# Side-chain substitutions in a minibinder for bacterial RNA polymerase

The target is bacterial RNA polymerase, represented by this sequence: MSNDFYITSILPHAGLIIKLCRAYTDSQQDFEDFYQEACLQIWKSRDAFQEKSKWSTWIYRITLNVCLTLNKRNKRRNNIPETLHEESEKNTAFKNEDLNLLYDAIKKLSETDRAIILLHLEENPYKEIAAIIGTSTNNIAVRINRIKKQLKILLDGKIN

The starting binder is: SIDEIFRMAGLSPESDPEGRRLRESGDPAYAAAQARTDSMDPDEDDDELRRNLNANNPDYLDDDQ

Backbone model:
């Protein structure tokens, strides 16, 4: 991958790519593997981009596909229930301890709801989230409302 | 507090006017989406997401081993 392509086309969006890769991994090594693979696939697919969507939509769809595929592969290979994995309490993705609690709760959501709420937290409009996920704007609005209720329940259990 | 966490993350109601407008619109499409979501199996939902993501990126391997 050329350095110019990374700097101009990937790096401006790296914040969300990182957050997605963090949300689907439990170790620094897996995070680095997911991030590297996402960047590689974005580069490999660059000539297939036909401008039918925003560039950001294109790369976030690729990143999600990588994360879901590799996470599924990791679950089968490791044969360890997710609830038995100790998460690093020193998740350096976020400086604020309260925000880290929120992101820990997000990791307990379904794969789909996790993607939706992370995109919402990055201030993507509902229409854009709908394009990334492949569903309707009304479905996204309903889902986000339900996810917020689920997160409050999860956080209440952690705060107590 | 949970409300303070939501406020800091931008998840409070005042941070999401688009969500409020859609929810309060009275649009039958919103009500239909709510009914469908209330009945949806999370595993089917995740399978649908994978299919949707693969539809526009056929070169990525779907390793289903």
């Amino acid at each position: 991958m050329s350095n110019d392509f990374y700097i101009t086309s990937i790096l401006p969006h790296a914040g969300l790519i990182i957050k997605l890769c963090r949300a689907y991994t439990d170790s620094q090594q897996d995070f680095e593997d997911f991030y590297q693979e996402a960047c590689l696939q974005i580069w490999k697919s660059r000539d297939a981009f036909q401008e039918k969507s925003k560039w950001s939509t294109w790369i976030y769809r690729i990143t999600l596909n990588v994360c879901l595929t590799l996470n599924k592969r990791n679950k089968r290979r490791n044969n360890i229930p997710e609830t038995l994995h100790e998460e690093s309490e020193k998740n350096t993705a976020f400086k604020n301890e309260d925000l880290n609690l929120l992101y820990d709760a997000i990791k307990k959501l379904s794969e789909t709801d996790r993607a939706i709420i992370l995109l919402h937290l990055e201030e993507n409009p509902y229409k854009e989230i709908a394009a990334i996920i492949g569903t309707s704007t009304n479905n996204i609005a309903v889902r986000i409302n339900r996810i917020k209720k689920q997160l409050k329940i999860l956080l209440d259990g952690k705060i107590n | 507090s949970i409300d303070e966490i939501f406020r800091m993350a931008g998840l409070s109601p005042e941070s999401d006017p688009e969500g409020r407008r859609l929810r309060e619109s009275g649009d039958p499409a919103y009500a239909a989406a709510q009914a469908r979501t209330d009945s949806m199996d999370p595993d089917e939902d995740d399978d649908e997401l994978r299919r949707n993501l693969n539809a526009n990126n056929p070169d990525y391997l779907d390793d289903d081993q």

All structures and binding outcomes described here are computed predictions, not measurements.

## The C-terminal tail

The first variant, Q65M, scores about the same as the starting design, which remains the current lead. Neither glutamine nor methionine makes a lasting contact with the target from this position at the tip of the binder's tail.

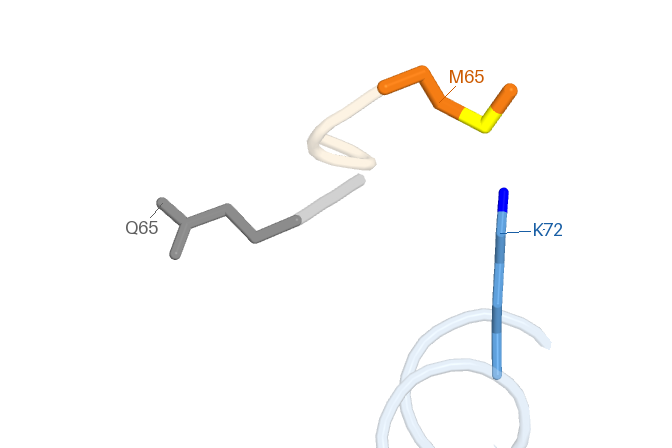
Q65M near target K72, with the old binder laid onto the new pose, the old side chain gray, the new one orange and the target blue. The close-ups each come from a single predicted structure, whose polar contacts are dashed; the description keeps to bonds found in a majority of the models.

One residue earlier, D64Q leaves the modelled interaction essentially unchanged and is not kept. The substitution removes a negative charge, but neither side chain settles against the target in these models.

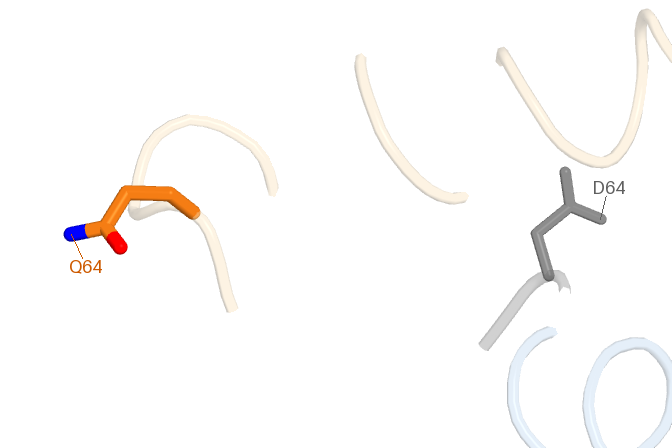
D64Q, with the old binder laid onto the new pose and no target residue near enough to draw.

Q65K also scores level with the current lead and is set aside. Lysine, like glutamine and methionine, finds no steady partner, which suggests that side-chain chemistry matters little at binder position 65.

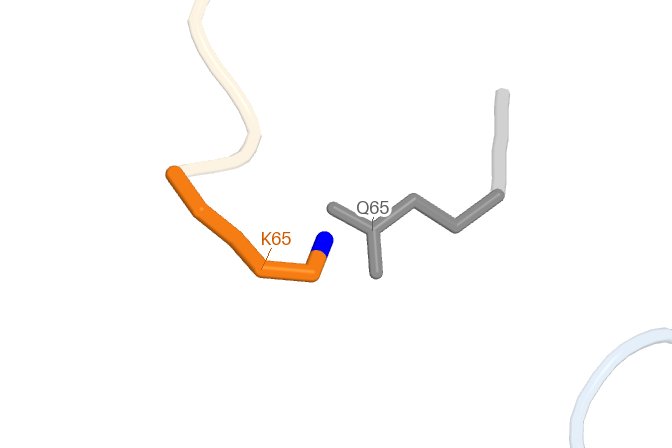
Q65K, with the old binder overlaid on the new pose and no target residue within drawing range.

## Helices 4 and 1

With D46L, in binder helix 4, the modelled interaction gets stronger, and this variant becomes the current lead. The aspartate hydrogen-bonds to target T112 but sits close to the negative charge of target E111. Leucine gives up that hydrogen bonding and rests against target L68 and E111, while binder R50 loses its salt bridge to E111. Relief of charge repulsion and added nonpolar contact probably outweigh the lost polar interactions.

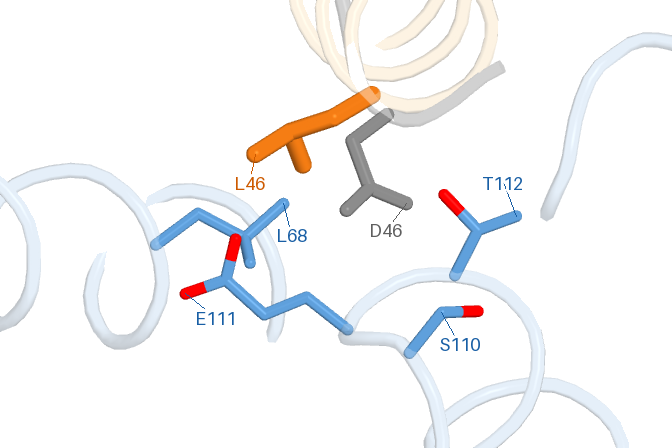
D46L beside target L68, S110, E111 and T112.

I5L, in helix 1, scores above the current lead and is carried forward with D46L. Isoleucine touches target D98 and L102, whereas leucine touches D98 and L99. Nearby, binder D3 gains a salt bridge to target K152, although binder I2, F6 and M8 lose some packing. Leucine branches farther from the backbone and generally suits helices better, so it may help this helix seat itself.

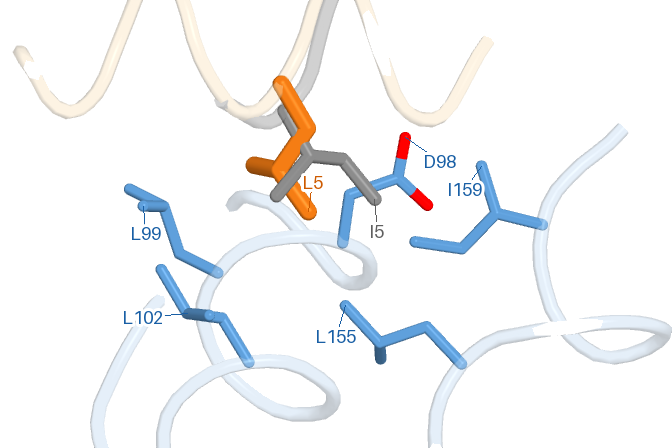
I5L among target D98, L99, L102, L155 and I159.

Back in helix 4, L53Q scores far below the current lead, so leucine stays. It lies against target R61, L64 and N65. Glutamine hydrogen-bonds to the backbone of target I132 but loses R61, and binder T37 and D38 lose their contacts with target R146. The new hydrogen bond appears to be poor compensation for placing a polar amide where leucine fits.

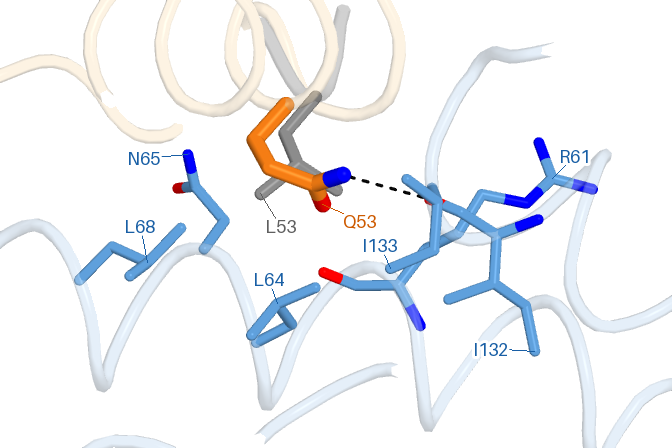
L53Q with target R61, L64, N65, L68, I132 and I133.

## The tail and helix 2

D64S makes little difference to the modelled interaction and is not retained. In the current lead, binder D64 now reaches target K72 and R76, forming a salt bridge with the latter. Serine loses these contacts, and the bridge from binder D62 to target K72 also disappears. Such pairings on a presumably mobile tail seem to contribute little.

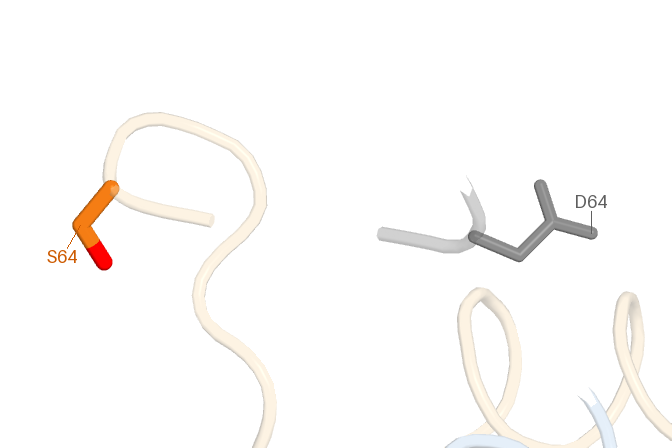
D64S, with the old binder laid onto the new pose and no target residue close enough to show.

In helix 2, L22Y scores on a par with the current lead, which keeps its leucine. Tyrosine preserves the contacts with target Y126 and A141, extends to N138 and hydrogen-bonds to T137. Binder Y30 meanwhile loses touch with target N138, so the gain may be offset by a neighbor's loss.

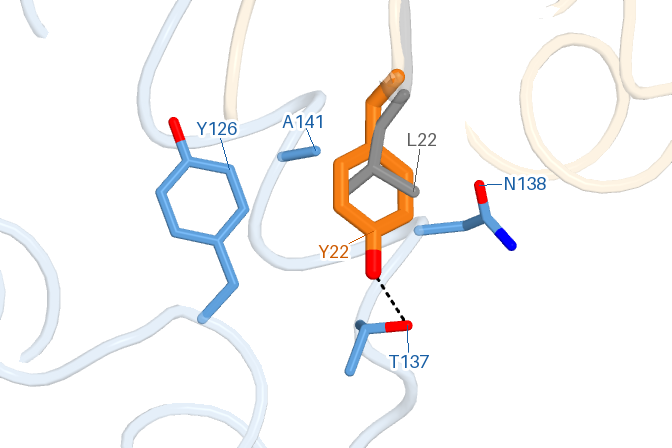
L22Y against target Y126, T137, N138 and A141.

## Helix 4 and the loops

D41T+D45T+D59T strengthens the modelled interaction, and all three substitutions join the current lead. Binder loop positions 41 and 59 have no stable target contact before or after. At position 45, threonine stays against target T112 and replaces a salt bridge to target R143 with a hydrogen bond. Reduced negative charge may help near target E111 and D113, but the contacts do not clearly explain the gain, and no single substitution can be credited.

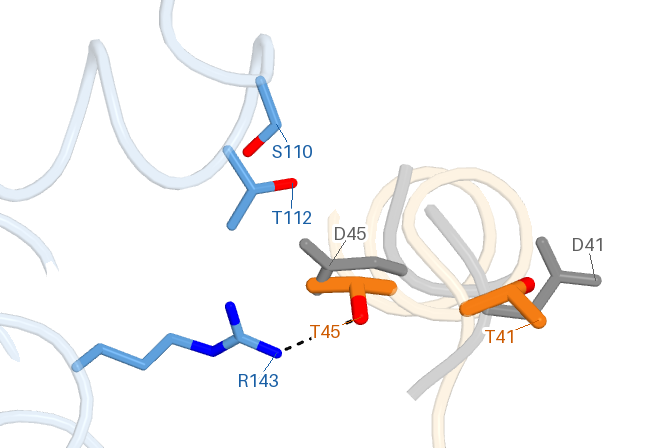
D45T and D41T with target S110, T112 and R143.

The modelled interaction gets weaker with L49Y, which is dropped. Leucine sits in a largely nonpolar patch formed by target L64, L68, T112 and I133. Tyrosine reaches target I116 and hydrogen-bonds to N139, but leaves L64 and L68. Its long, flat side chain probably matches the patch less well than a compact aliphatic one.

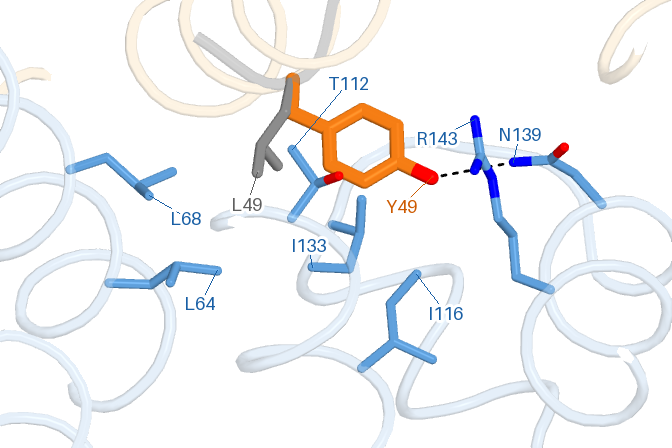
L49Y among target L64, L68, T112, I116, I133 and N139.

D16V+R23H+L53D scores far below the current lead and is discarded. In the lead, binder D16 hydrogen-bonds to target Y126 and pairs with target K148, binder R23 touches target N145, and binder L53 meets target R61, L64 and N65. The variant cannot be placed reliably on the target, so its contacts are unknown. A charge at position 53 is a plausible cause, given L53Q, but the other substitutions may contribute.

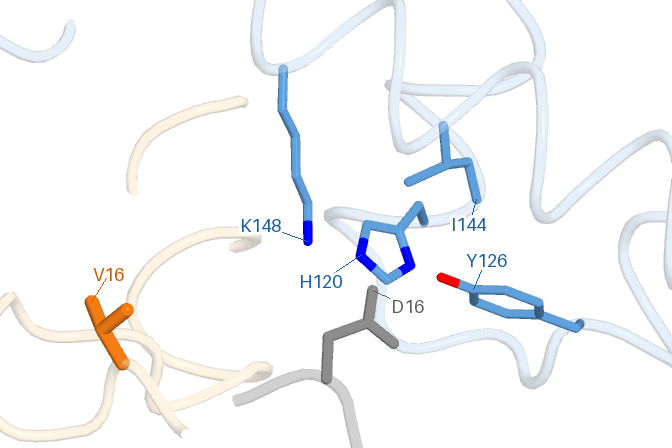
D16V, with the variant laid onto the earlier design's pose near target H120, Y126, I144 and K148.

With D16S+N52E+N57L, the modelled interaction becomes much weaker, and the current lead stands. Binder S16 hydrogen-bonds to target H120 and K148, but lacks aspartate's salt bridge and its contact with target Y126. Binder E52 loses asparagine's hydrogen bond to the backbone of target G134. Binder L57 keeps the contact with target W58 and adds R61 and I62. The lost polar interactions may outweigh the extra packing, though the individual effects cannot be separated.

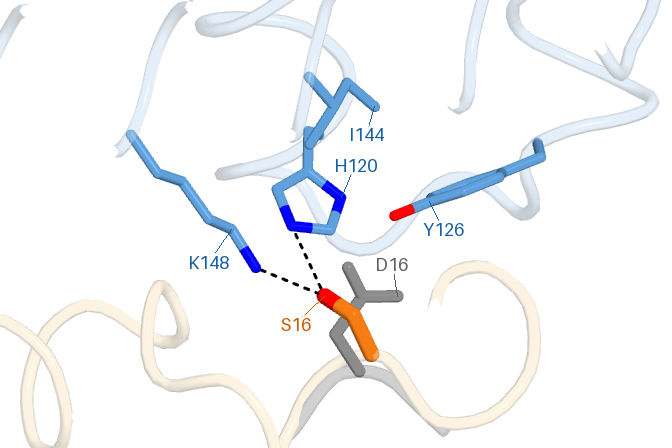
D16S beside target H120, Y126, I144 and K148.

## Helix 3

Y30N scores below the current lead and is not adopted. The tyrosine ring spreads across target N138, A141 and V142, whereas asparagine only hydrogen-bonds to N138. Binder Q34 also loses contact with target V142. This surface seems to favor broad coverage over a small polar side chain.

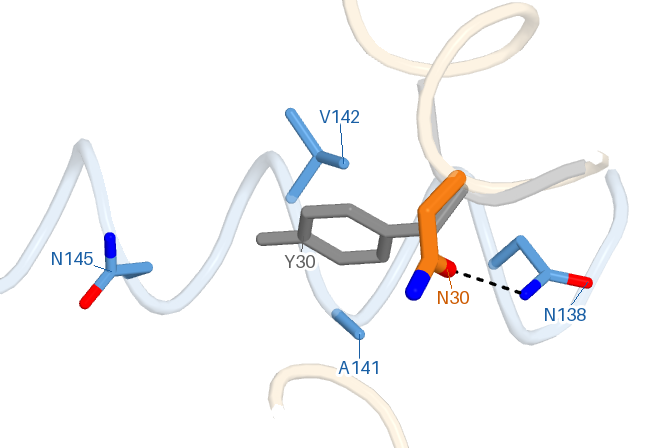
Y30N facing target N138, A141, V142 and N145.

T37V has no appreciable effect on the modelled interaction, so threonine remains. It hydrogen-bonds to target N139 and touches V142 and R146. Valine, similar in shape but lacking the hydroxyl, lies against target V142 and R143. Size may therefore matter more here than hydrogen bonding.

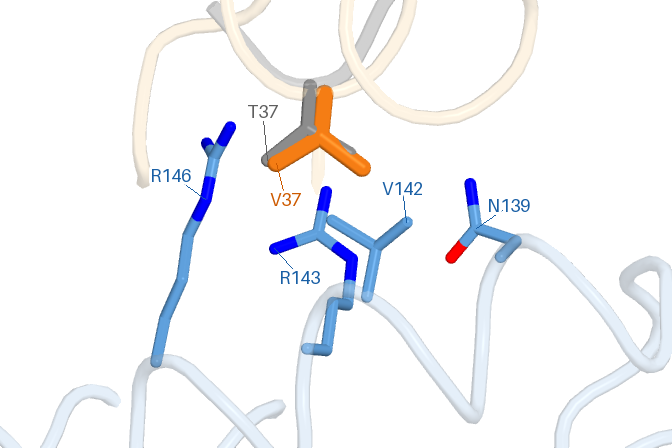
T37V near target N139, V142, R143 and R146.

## From helix 4 into the tail

N52Q scores about even with the current lead and is not carried forward. Glutamine retains the contact with target G134, and its own backbone still hydrogen-bonds to target R61, but the hydrogen bond to G134 is lost. That bond appears dispensable, so its loss alone is unlikely to explain the result for D16S+N52E+N57L.

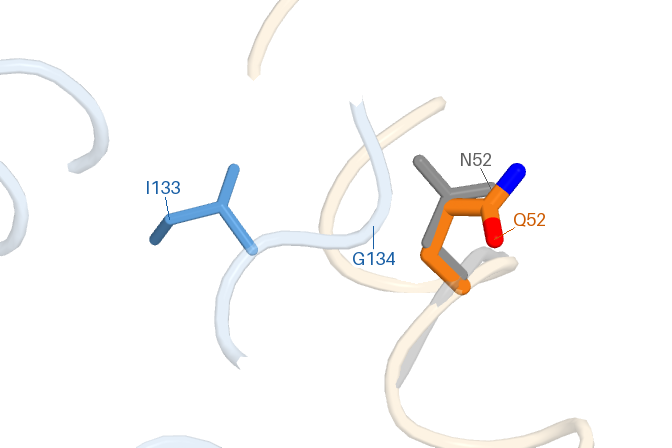
N52Q next to target I133 and G134.

L53K weakens the modelled interaction sharply, and leucine is again retained. Lysine hydrogen-bonds to target N65 but loses leucine's packing against R61 and L64. Binder L46 and L49 also part from target L68 and L64, respectively. As with glutamine, a polar end group seems to unsettle the surrounding nonpolar cluster.

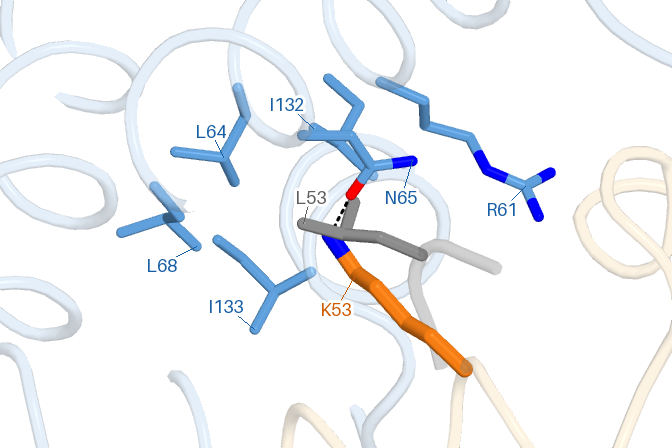
L53K with target R61, L64, N65, L68, I132 and I133.

In the tail, L61W scores much like the current lead, which is unchanged. Leucine has no persistent partner, while tryptophan lies against target E37, T69, L70 and R73. The contacts do not explain why this added packing brings no predicted benefit.

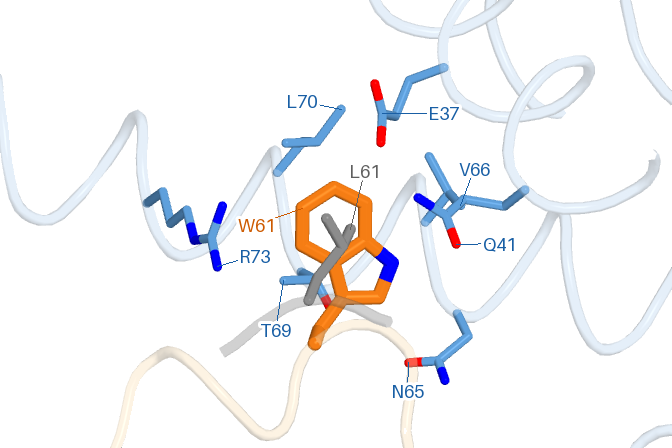
L61W alongside target E37, Q41, T69, L70 and R73.

## What the target favors

The best design overall carries I5L+D41T+D45T+D46L+D59T and scores far above the starting design, with a confidently predicted interface.

Its sequence is: SIDELFRMAGLSPESDPEGRRLRESGDPAYAAAQARTDSMTPDETLDELRRNLNANNPTYLDDDQ

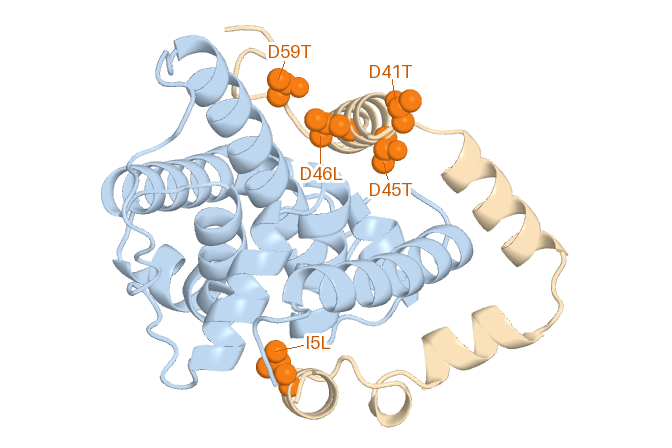
The whole final complex, with the target pale blue, the binder pale orange and side chains that differ from the start shown as orange spheres.

The predictions favor a leucine face on binder helix 4, where L46, L49 and L53 together cover the target surface around R61, L64, L68, T112 and I133. Position 53 appears especially sensitive, since every variant with a polar or charged residue there scores far below its lead. The models also disfavor tyrosine at binder position 49 and aspartate at 46, beside target E111.

Elsewhere on the binder, they prefer leucine to isoleucine at position 5, and a tyrosine ring to asparagine at 30. Threonines at 41, 45 and 59 are favored over aspartates as a group. Binder D16, paired with target Y126 and K148, is prudent to keep, although it is never changed alone. The substitutions tried at binder positions 22, 37, 52, 61, 64 and 65 are tolerated without predicted gain.

Overall, the predictions favor well-fitted nonpolar side chains on the contacting helices and less negative charge around helix 4. The exchange to avoid is giving up close packing for a new hydrogen bond, which accompanies weaker modelled binding at binder positions 30, 49 and 53.